# A minibinder against a Paenibacillus phage tail assembly protein

The target was a phage tail assembly protein from Paenibacillus, or possibly one domain of it. Its binding site was a largely helical surface, with nonpolar side chains among polar and charged ones.

Target sequence: MTEKKTTTPAEAENEGKHVLKFSKPFKFEDQEPITELVFDWDKVNGRKLIALSERLALNDMDSPIKAVNMKFQAAVCAEAAGVPFQLIEELPGGVFGRATAMAQSFLLGLE

Starting binder, 85 residues: SEKLKKLIKKLIRLLKKYPNSSPDLVYFIAQAINFGFNAYYFVNGDADEGGDGDDEDDAEEKRELEELAIRNLEKIIEIIERLAQ

Predicted structure:
Amino acid sequence: MTEKKTTTPAEAENEGKHVLKFSKPFKFEDQEPITELVFDWDKVNGRKLIALSERLALNDMDSPIKAVNMKFQAAVCAEAAGVPFQLIEELPGGVFGRATAMAQSFLLGLE
Amino acid sequence: SEKLKKLIKKLIRLLKKYPNSSPDLVYFIAQAINFGFNAYYFVNGDADEGGDGDDEDDAEEKRELEELAIRNLEKIIEIIERLAQ
């Protein structure tokens, strides 16, 4: 029941997209509780990164420096998962920490 | 956990080693240290994350965060050393 290492058909399909699983279902507003976020880094191309930088008033910050900016990381998470930025902000702290660390890894070129 | 602590200590030494570095580099190192400490405290502390319903799930989440943090910090240190040259 608690085994998280078992590869299912859905997990095999998502290995190129990076999945963040929750230990408890997370409820955001009136939506159905979610048990995971799926980050599709291919959705976050250069044009999107520039747009996010401009929206967050970070456009004068060099690209490697944005990789350690938590607000930018959270925005990248939201874009990659197709969820509202506020959903990322309201994640439990440890889940938020894992999410932003995954975005950081992407921004550092490790994904 | 000891690996993560060593990486944080190295970042602190790098910050001291380059006292006249650009504001951008100082910000980069400082944010990396902050990330490292946040990760360290969640891995080794009484973090609110995860449920109390399954100790194995909590342990796995901590291992995943620790692995991400180590991997990220090693890359960040590499970048810092290249930028400081």

At the start, binder helix 2 lay against target I65 and V68, while helix 3 ran along the target from R98 to E111. All structures and binding effects described here were computed, and none was measured. Each variant was made from, and compared with, the best design so far, called the reference.

## The contact helices and the loop between them

One would expect the F28D+D54S+E61D+N72W variant to bind far more weakly than the starting design. It could not be placed reliably on the target. Binder F28 had covered target P64, I65 and V68, and binder N72 had hydrogen-bonded to target Q104 and the A101 backbone. A charge on that nonpolar patch or a bulky indole at that polar site could each have been costly, but the changes were not separated.

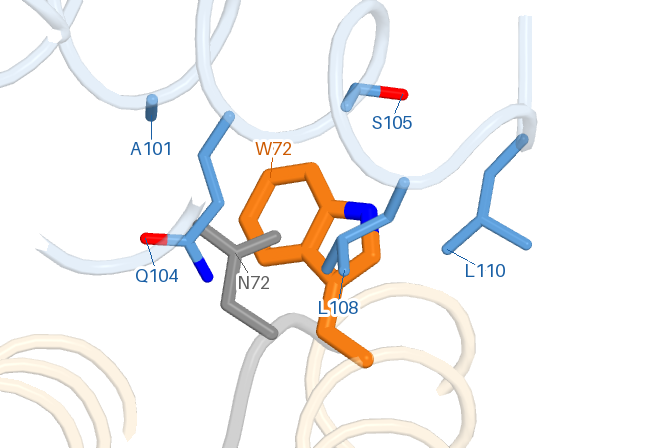
N72W beside target A101, Q104, S105 and L108, with the old side chain gray, the new one orange and target residues blue. Here and below, any dashes link polar atoms that lie close in one sampled model; a bond that most other predictions lack is treated as absent in the text.

Following E66L, the complex showed essentially unchanged predicted binding. Although binder position 66 lay on helix 3, neither glutamate nor leucine made lasting contact with the target, and the change was dropped.

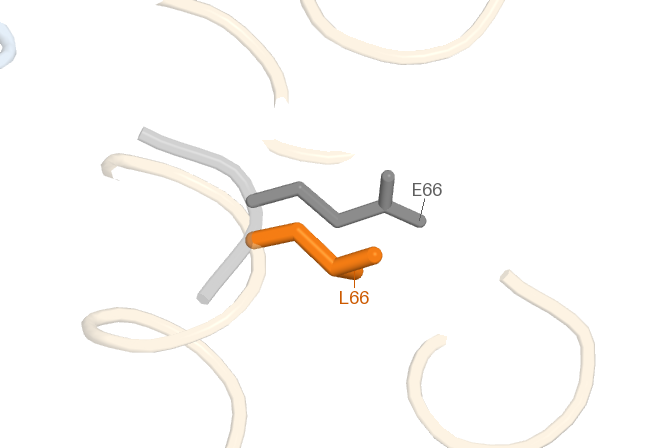
E66L, with no target residue near enough to draw.

E49H left modelled binding about where it was. Neither side chain at this binder loop position engaged the target consistently, so the starting design remained the reference.

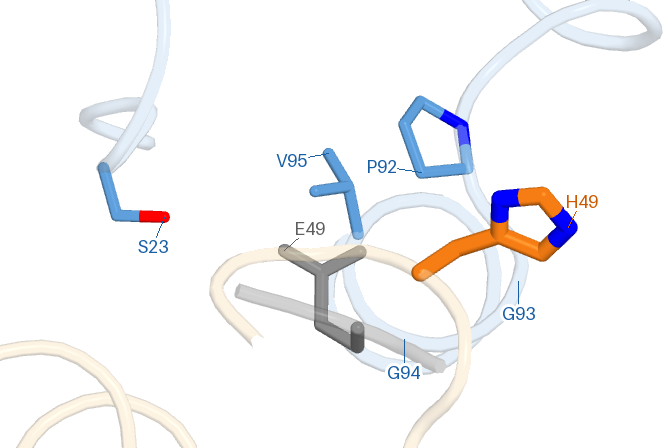
E49H with target S23, P92, G93, G94 and V95.

## Helix 3 and its surroundings

By the model's reckoning, E61A was a stronger binder than the reference, and it was carried forward. The binder's glutamate had made a salt bridge with target R98 and a hydrogen bond to target S23; alanine simply rested against R98. The contacts alone did not explain the gain. Perhaps those polar bonds barely repaid the cost of shedding water, while alanine favored the helix.

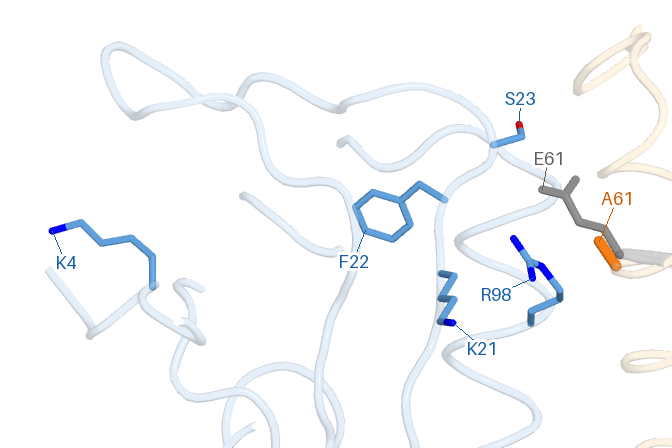
E61A with target K21, F22, S23 and R98.

N72Q would be expected to bind far more weakly than this new reference. Binder N72 had fitted against target Q104, S105 and L108 while hydrogen-bonding to Q104 and the A101 backbone, and with glutamine no dependable binding arrangement emerged. The amide was preserved but sat one methylene farther out, suggesting that its reach mattered greatly.

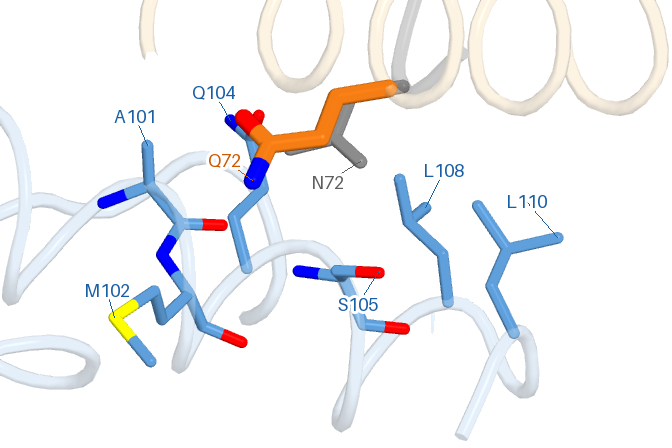
N72Q laid onto the earlier design's pose, with target A101, Q104, S105 and L108.

After D52G, computed binding was much the same. Neither residue held a target contact from this part of the binder loop, and the aspartate stayed.

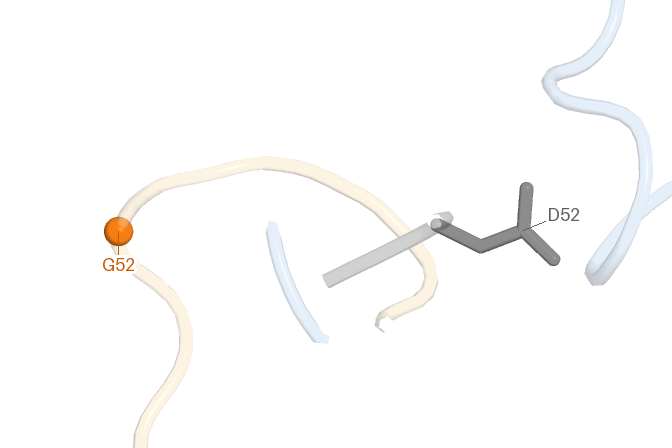
D52G, with the old binder laid onto the new pose and no target residue close enough to draw.

L65V greatly weakened predicted binding. Binder L65 had leaned on target R98, whereas the valine variant had no well-defined position on the target. Valine is shorter and branches at its beta carbon, so it may have both fallen short of the arginine and suited helix 3 less well.

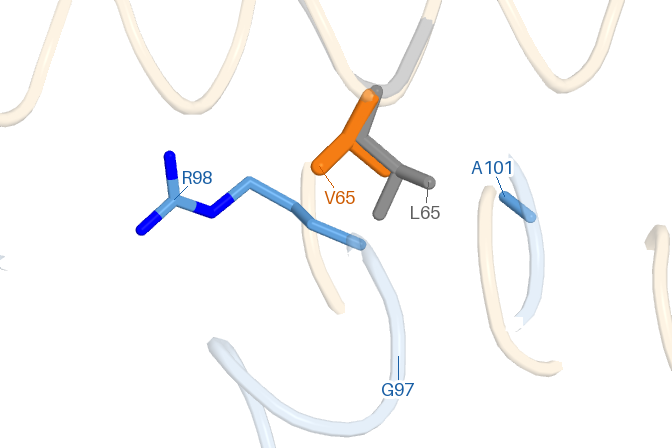
L65V laid onto the earlier design's pose, with target G97, R98 and A101.

The model judged F42S about as good a binder as the reference. The ring on binder helix 2 had lain over target G94, and serine gave up that contact. It apparently contributed little, although F42 was retained.

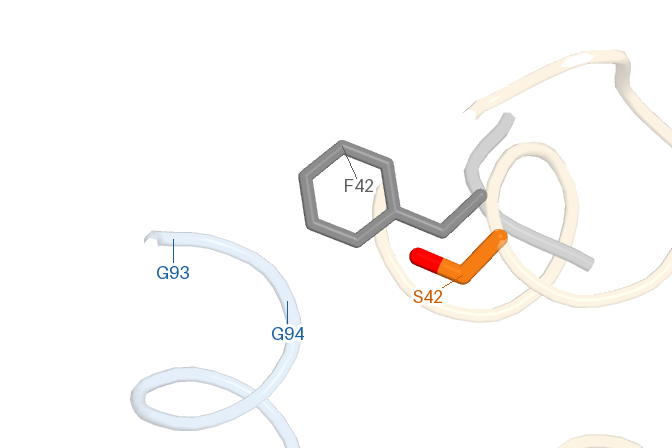
F42S with target G93 and G94.

One would expect Q31E+D52G+A61E+I76L to bind about as tightly as the reference. Binder position 31 still touched target V68, position 52 remained free, and E61 recovered its salt bridge to target R98. Binder L76 kept isoleucine's contact with target L108 and also reached V68. Gains and losses may have cancelled, or each may have been small; the set was not adopted.

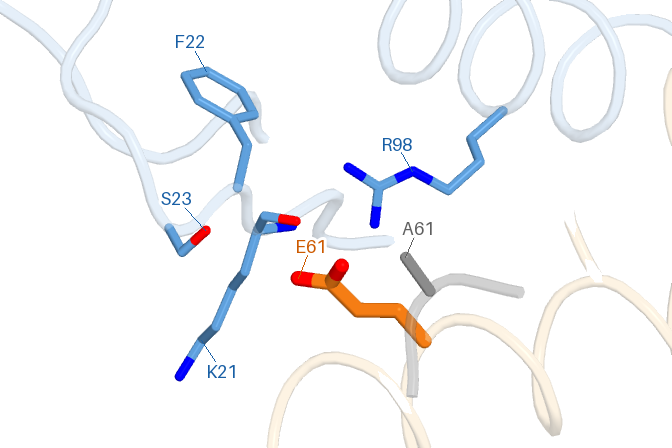
A61E with target K21, F22, S23 and R98.

Following D57E, the complex showed no real change in modelled binding. Both acids, on binder helix 3, only grazed target S23. The extra length found no new partner, and D57 stayed.

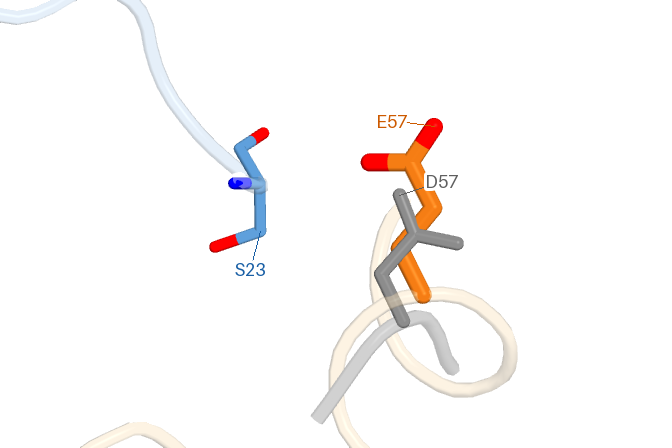
D57E with target S23.

I76T sharply weakened predicted binding. Binder I76 had sat against target L108, and the threonine variant could not be positioned with confidence. Threonine keeps the beta branch but is smaller and carries a hydroxyl. Since leucine had been tolerated in combination, the likely requirement was nonpolar bulk more than isoleucine's exact shape.

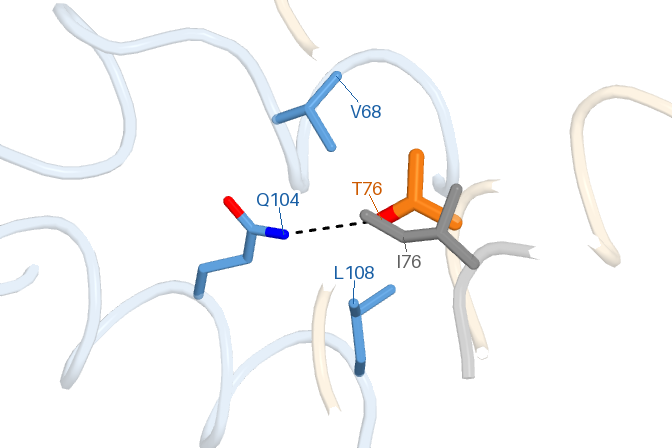
I76T with target V68, Q104 and L108.

L65M was, by the model's reckoning, a stronger binder, and it joined E61A in the reference. The binder's methionine kept leucine's contact with target R98 and extended to A101, although binder Y27 lost its contact with target M61. A long, flexible side chain could plausibly follow the arginine's aliphatic stem to the alanine beyond. That reading also fitted the poor showing of the shorter valine.

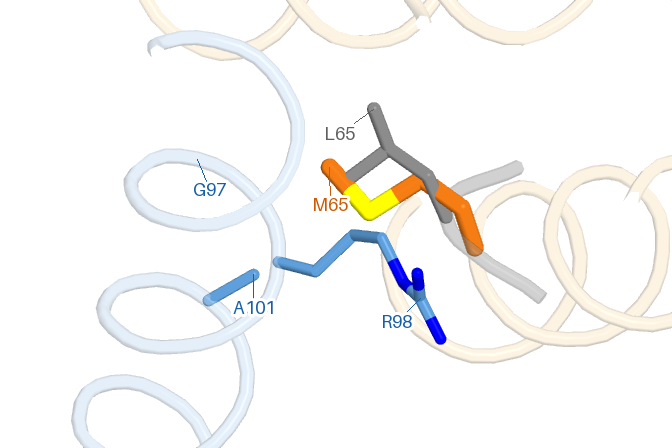
L65M with target G97, R98 and A101.

## The binder loop near target S23

Tried again on this reference, D52G would be expected to bind about as tightly. The binder's glycine now brushed target S23, where aspartate had made no lasting contact. So light a touch apparently added little, and it was not kept.

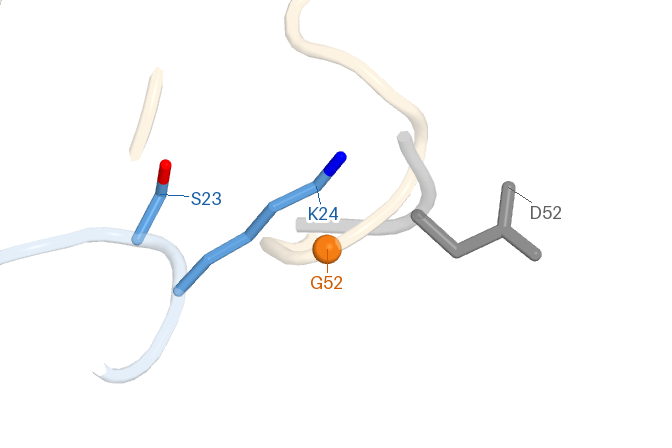
D52G with target S23 and K24.

With G53A, computed binding was essentially unaltered. Binder G53 had skimmed target S23 and alanine did not, further suggesting that this stretch of loop contributed little to the interface. The reference stood.

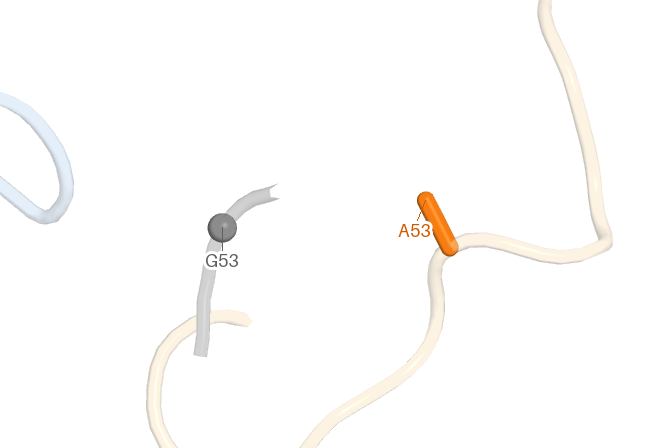
G53A, with the old binder laid onto the new pose and no target residue within drawing range.

## The face shared by helices 2 and 3

L68M left predicted binding about the same. Binder L68 already covered target A101 and M102, and methionine added S105. The wider contact brought no evident benefit, perhaps because a polar serine offered little to a nonpolar side chain, and leucine stayed.

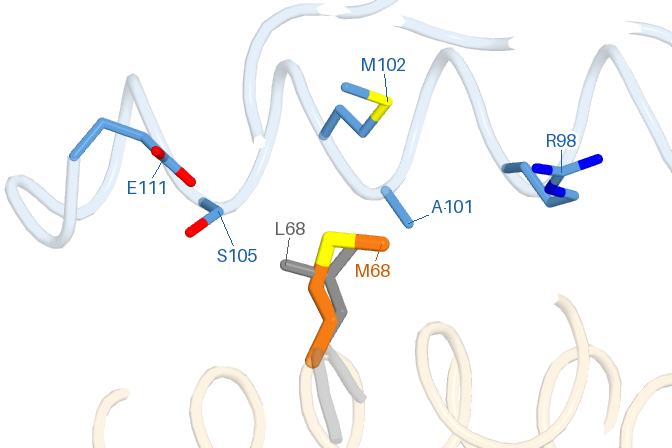
L68M with target A101, M102 and S105.

The model rated Y27N+D58Q+A61D+I76L a weaker binder than the reference. Binder Y27 had rested on target I65 and hydrogen-bonded to N69, whereas asparagine scarcely reached I65. Binder position 58 lost a glancing contact with target S23, binder D61 formed a salt bridge to target R98, and binder L76 again spanned target V68 and L108. Losing the aromatic ring was a plausible cause, as was returning an acid to position 61, but neither was isolated here.

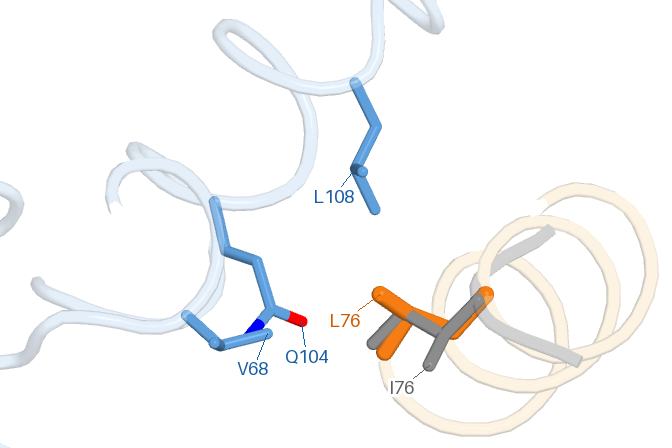
I76L with target V68, Q104 and L108.

One would expect A47S to bind about as tightly as the reference. Alanine at this binder loop position had no regular partner on the target, the added hydroxyl found none either, and the change was set aside.

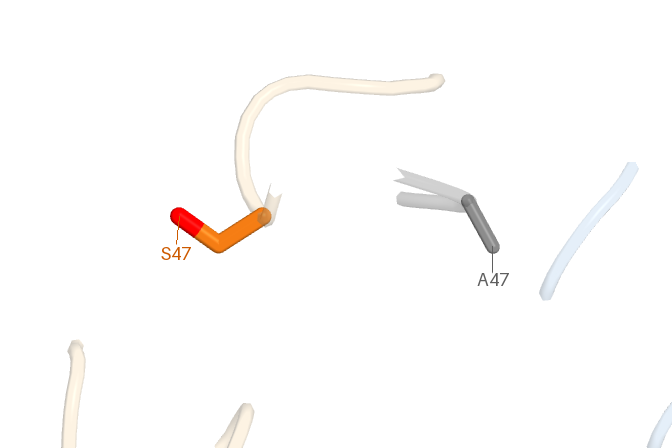
A47S, with the old binder laid onto the new pose and no target residue near enough to show.

Following F35Q+A47Y+R71Q+I79V, predicted binding was severely impaired, and the modelled complex became unreliable. Binder F35 had covered target A101 and Q104. Binder R71 had lain along target L110, paired with E111 and hydrogen-bonded to S105. By comparison, binder I79 had only grazed target P64 and L108, and binder A47 had been free. Removing the ring or the positive charge therefore seemed the likelier cause, though the effects could not be separated.

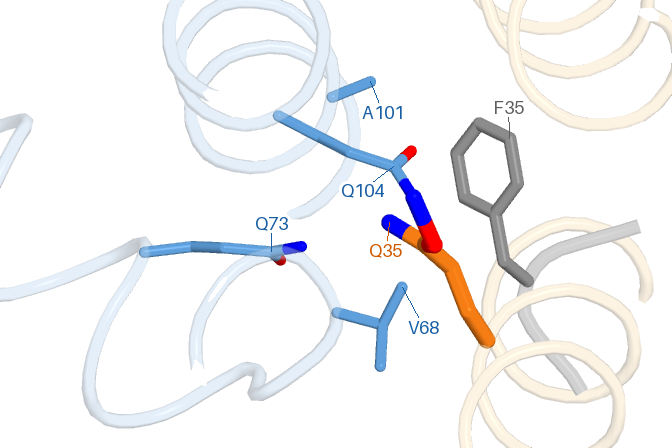
F35Q with target V68, Q73, A101 and Q104.

K9D+F28L+R71K+I76L strengthened predicted binding and became the reference. Binder position 9, on helix 1, had no persistent target contact before or after. Binder L28 kept the phenylalanine's contacts with target I65 and V68, and binder K71 preserved the arginine's interactions with target S105, L110 and E111. Binder L76 added target V68 to L108, while target Q104 lost its contact with binder F35 and its hydrogen bond to binder N72. The leucine at 76 may have helped by linking two nonpolar parts of the site, but it had also appeared in neutral and poorer variants, so the credit belonged to the whole set.

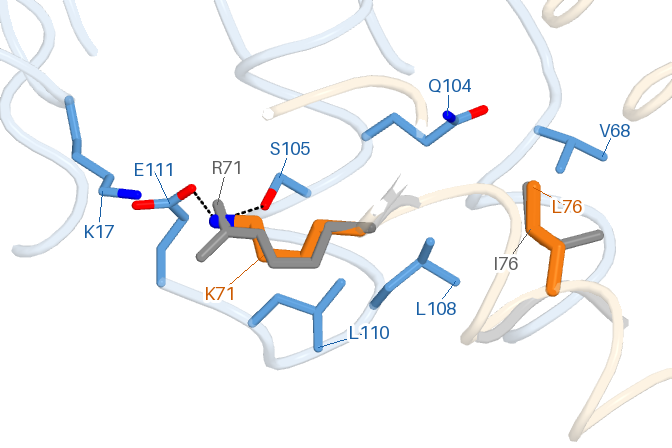
R71K+I76L with target V68, S105, L108, L110 and E111.

## The interface as a whole

The best design was K9D+F28L+E61A+L65M+R71K+I76L. It was predicted to bind far better than the start, with a confidently modelled interface.

Final sequence: SEKLKKLIDKLIRLLKKYPNSSPDLVYLIAQAINFGFNAYYFVNGDADEGGDGDDEDDAEAKREMEELAIKNLEKLIEIIERLAQ

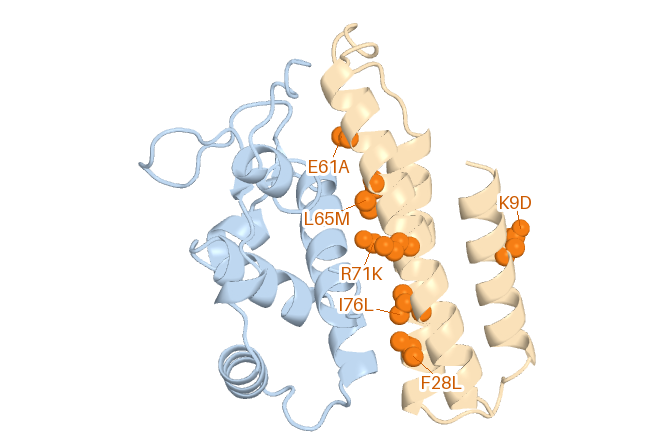
The final complex, with the target pale blue, the binder pale orange and side chains that differ from the start as orange spheres.

On binder helix 2, the predictions favored nonpolar cover for target I65 and V68, supplied by Y27 and by leucine or phenylalanine at 28, with binder F35 over target A101. Polar replacements at these positions appeared only in poorer variants, though always alongside other changes.

On helix 3, they favored alanine at 61 and a long, nonpolar methionine at 65 beside target R98, and leucine or methionine at 68 over target A101 and M102. Farther along, the preferred designs had a positive side chain at 71 facing target E111, asparagine at 72 to reach the target A101 backbone, and leucine or isoleucine at 76 against target L108.

The clearest things to avoid were modest chemical steps with large predicted costs: shortening binder position 65 to valine, lengthening 72 to glutamine and making 76 polar. Single changes in the binder loop made little difference, and an extra contact or salt bridge did not by itself mean tighter predicted binding.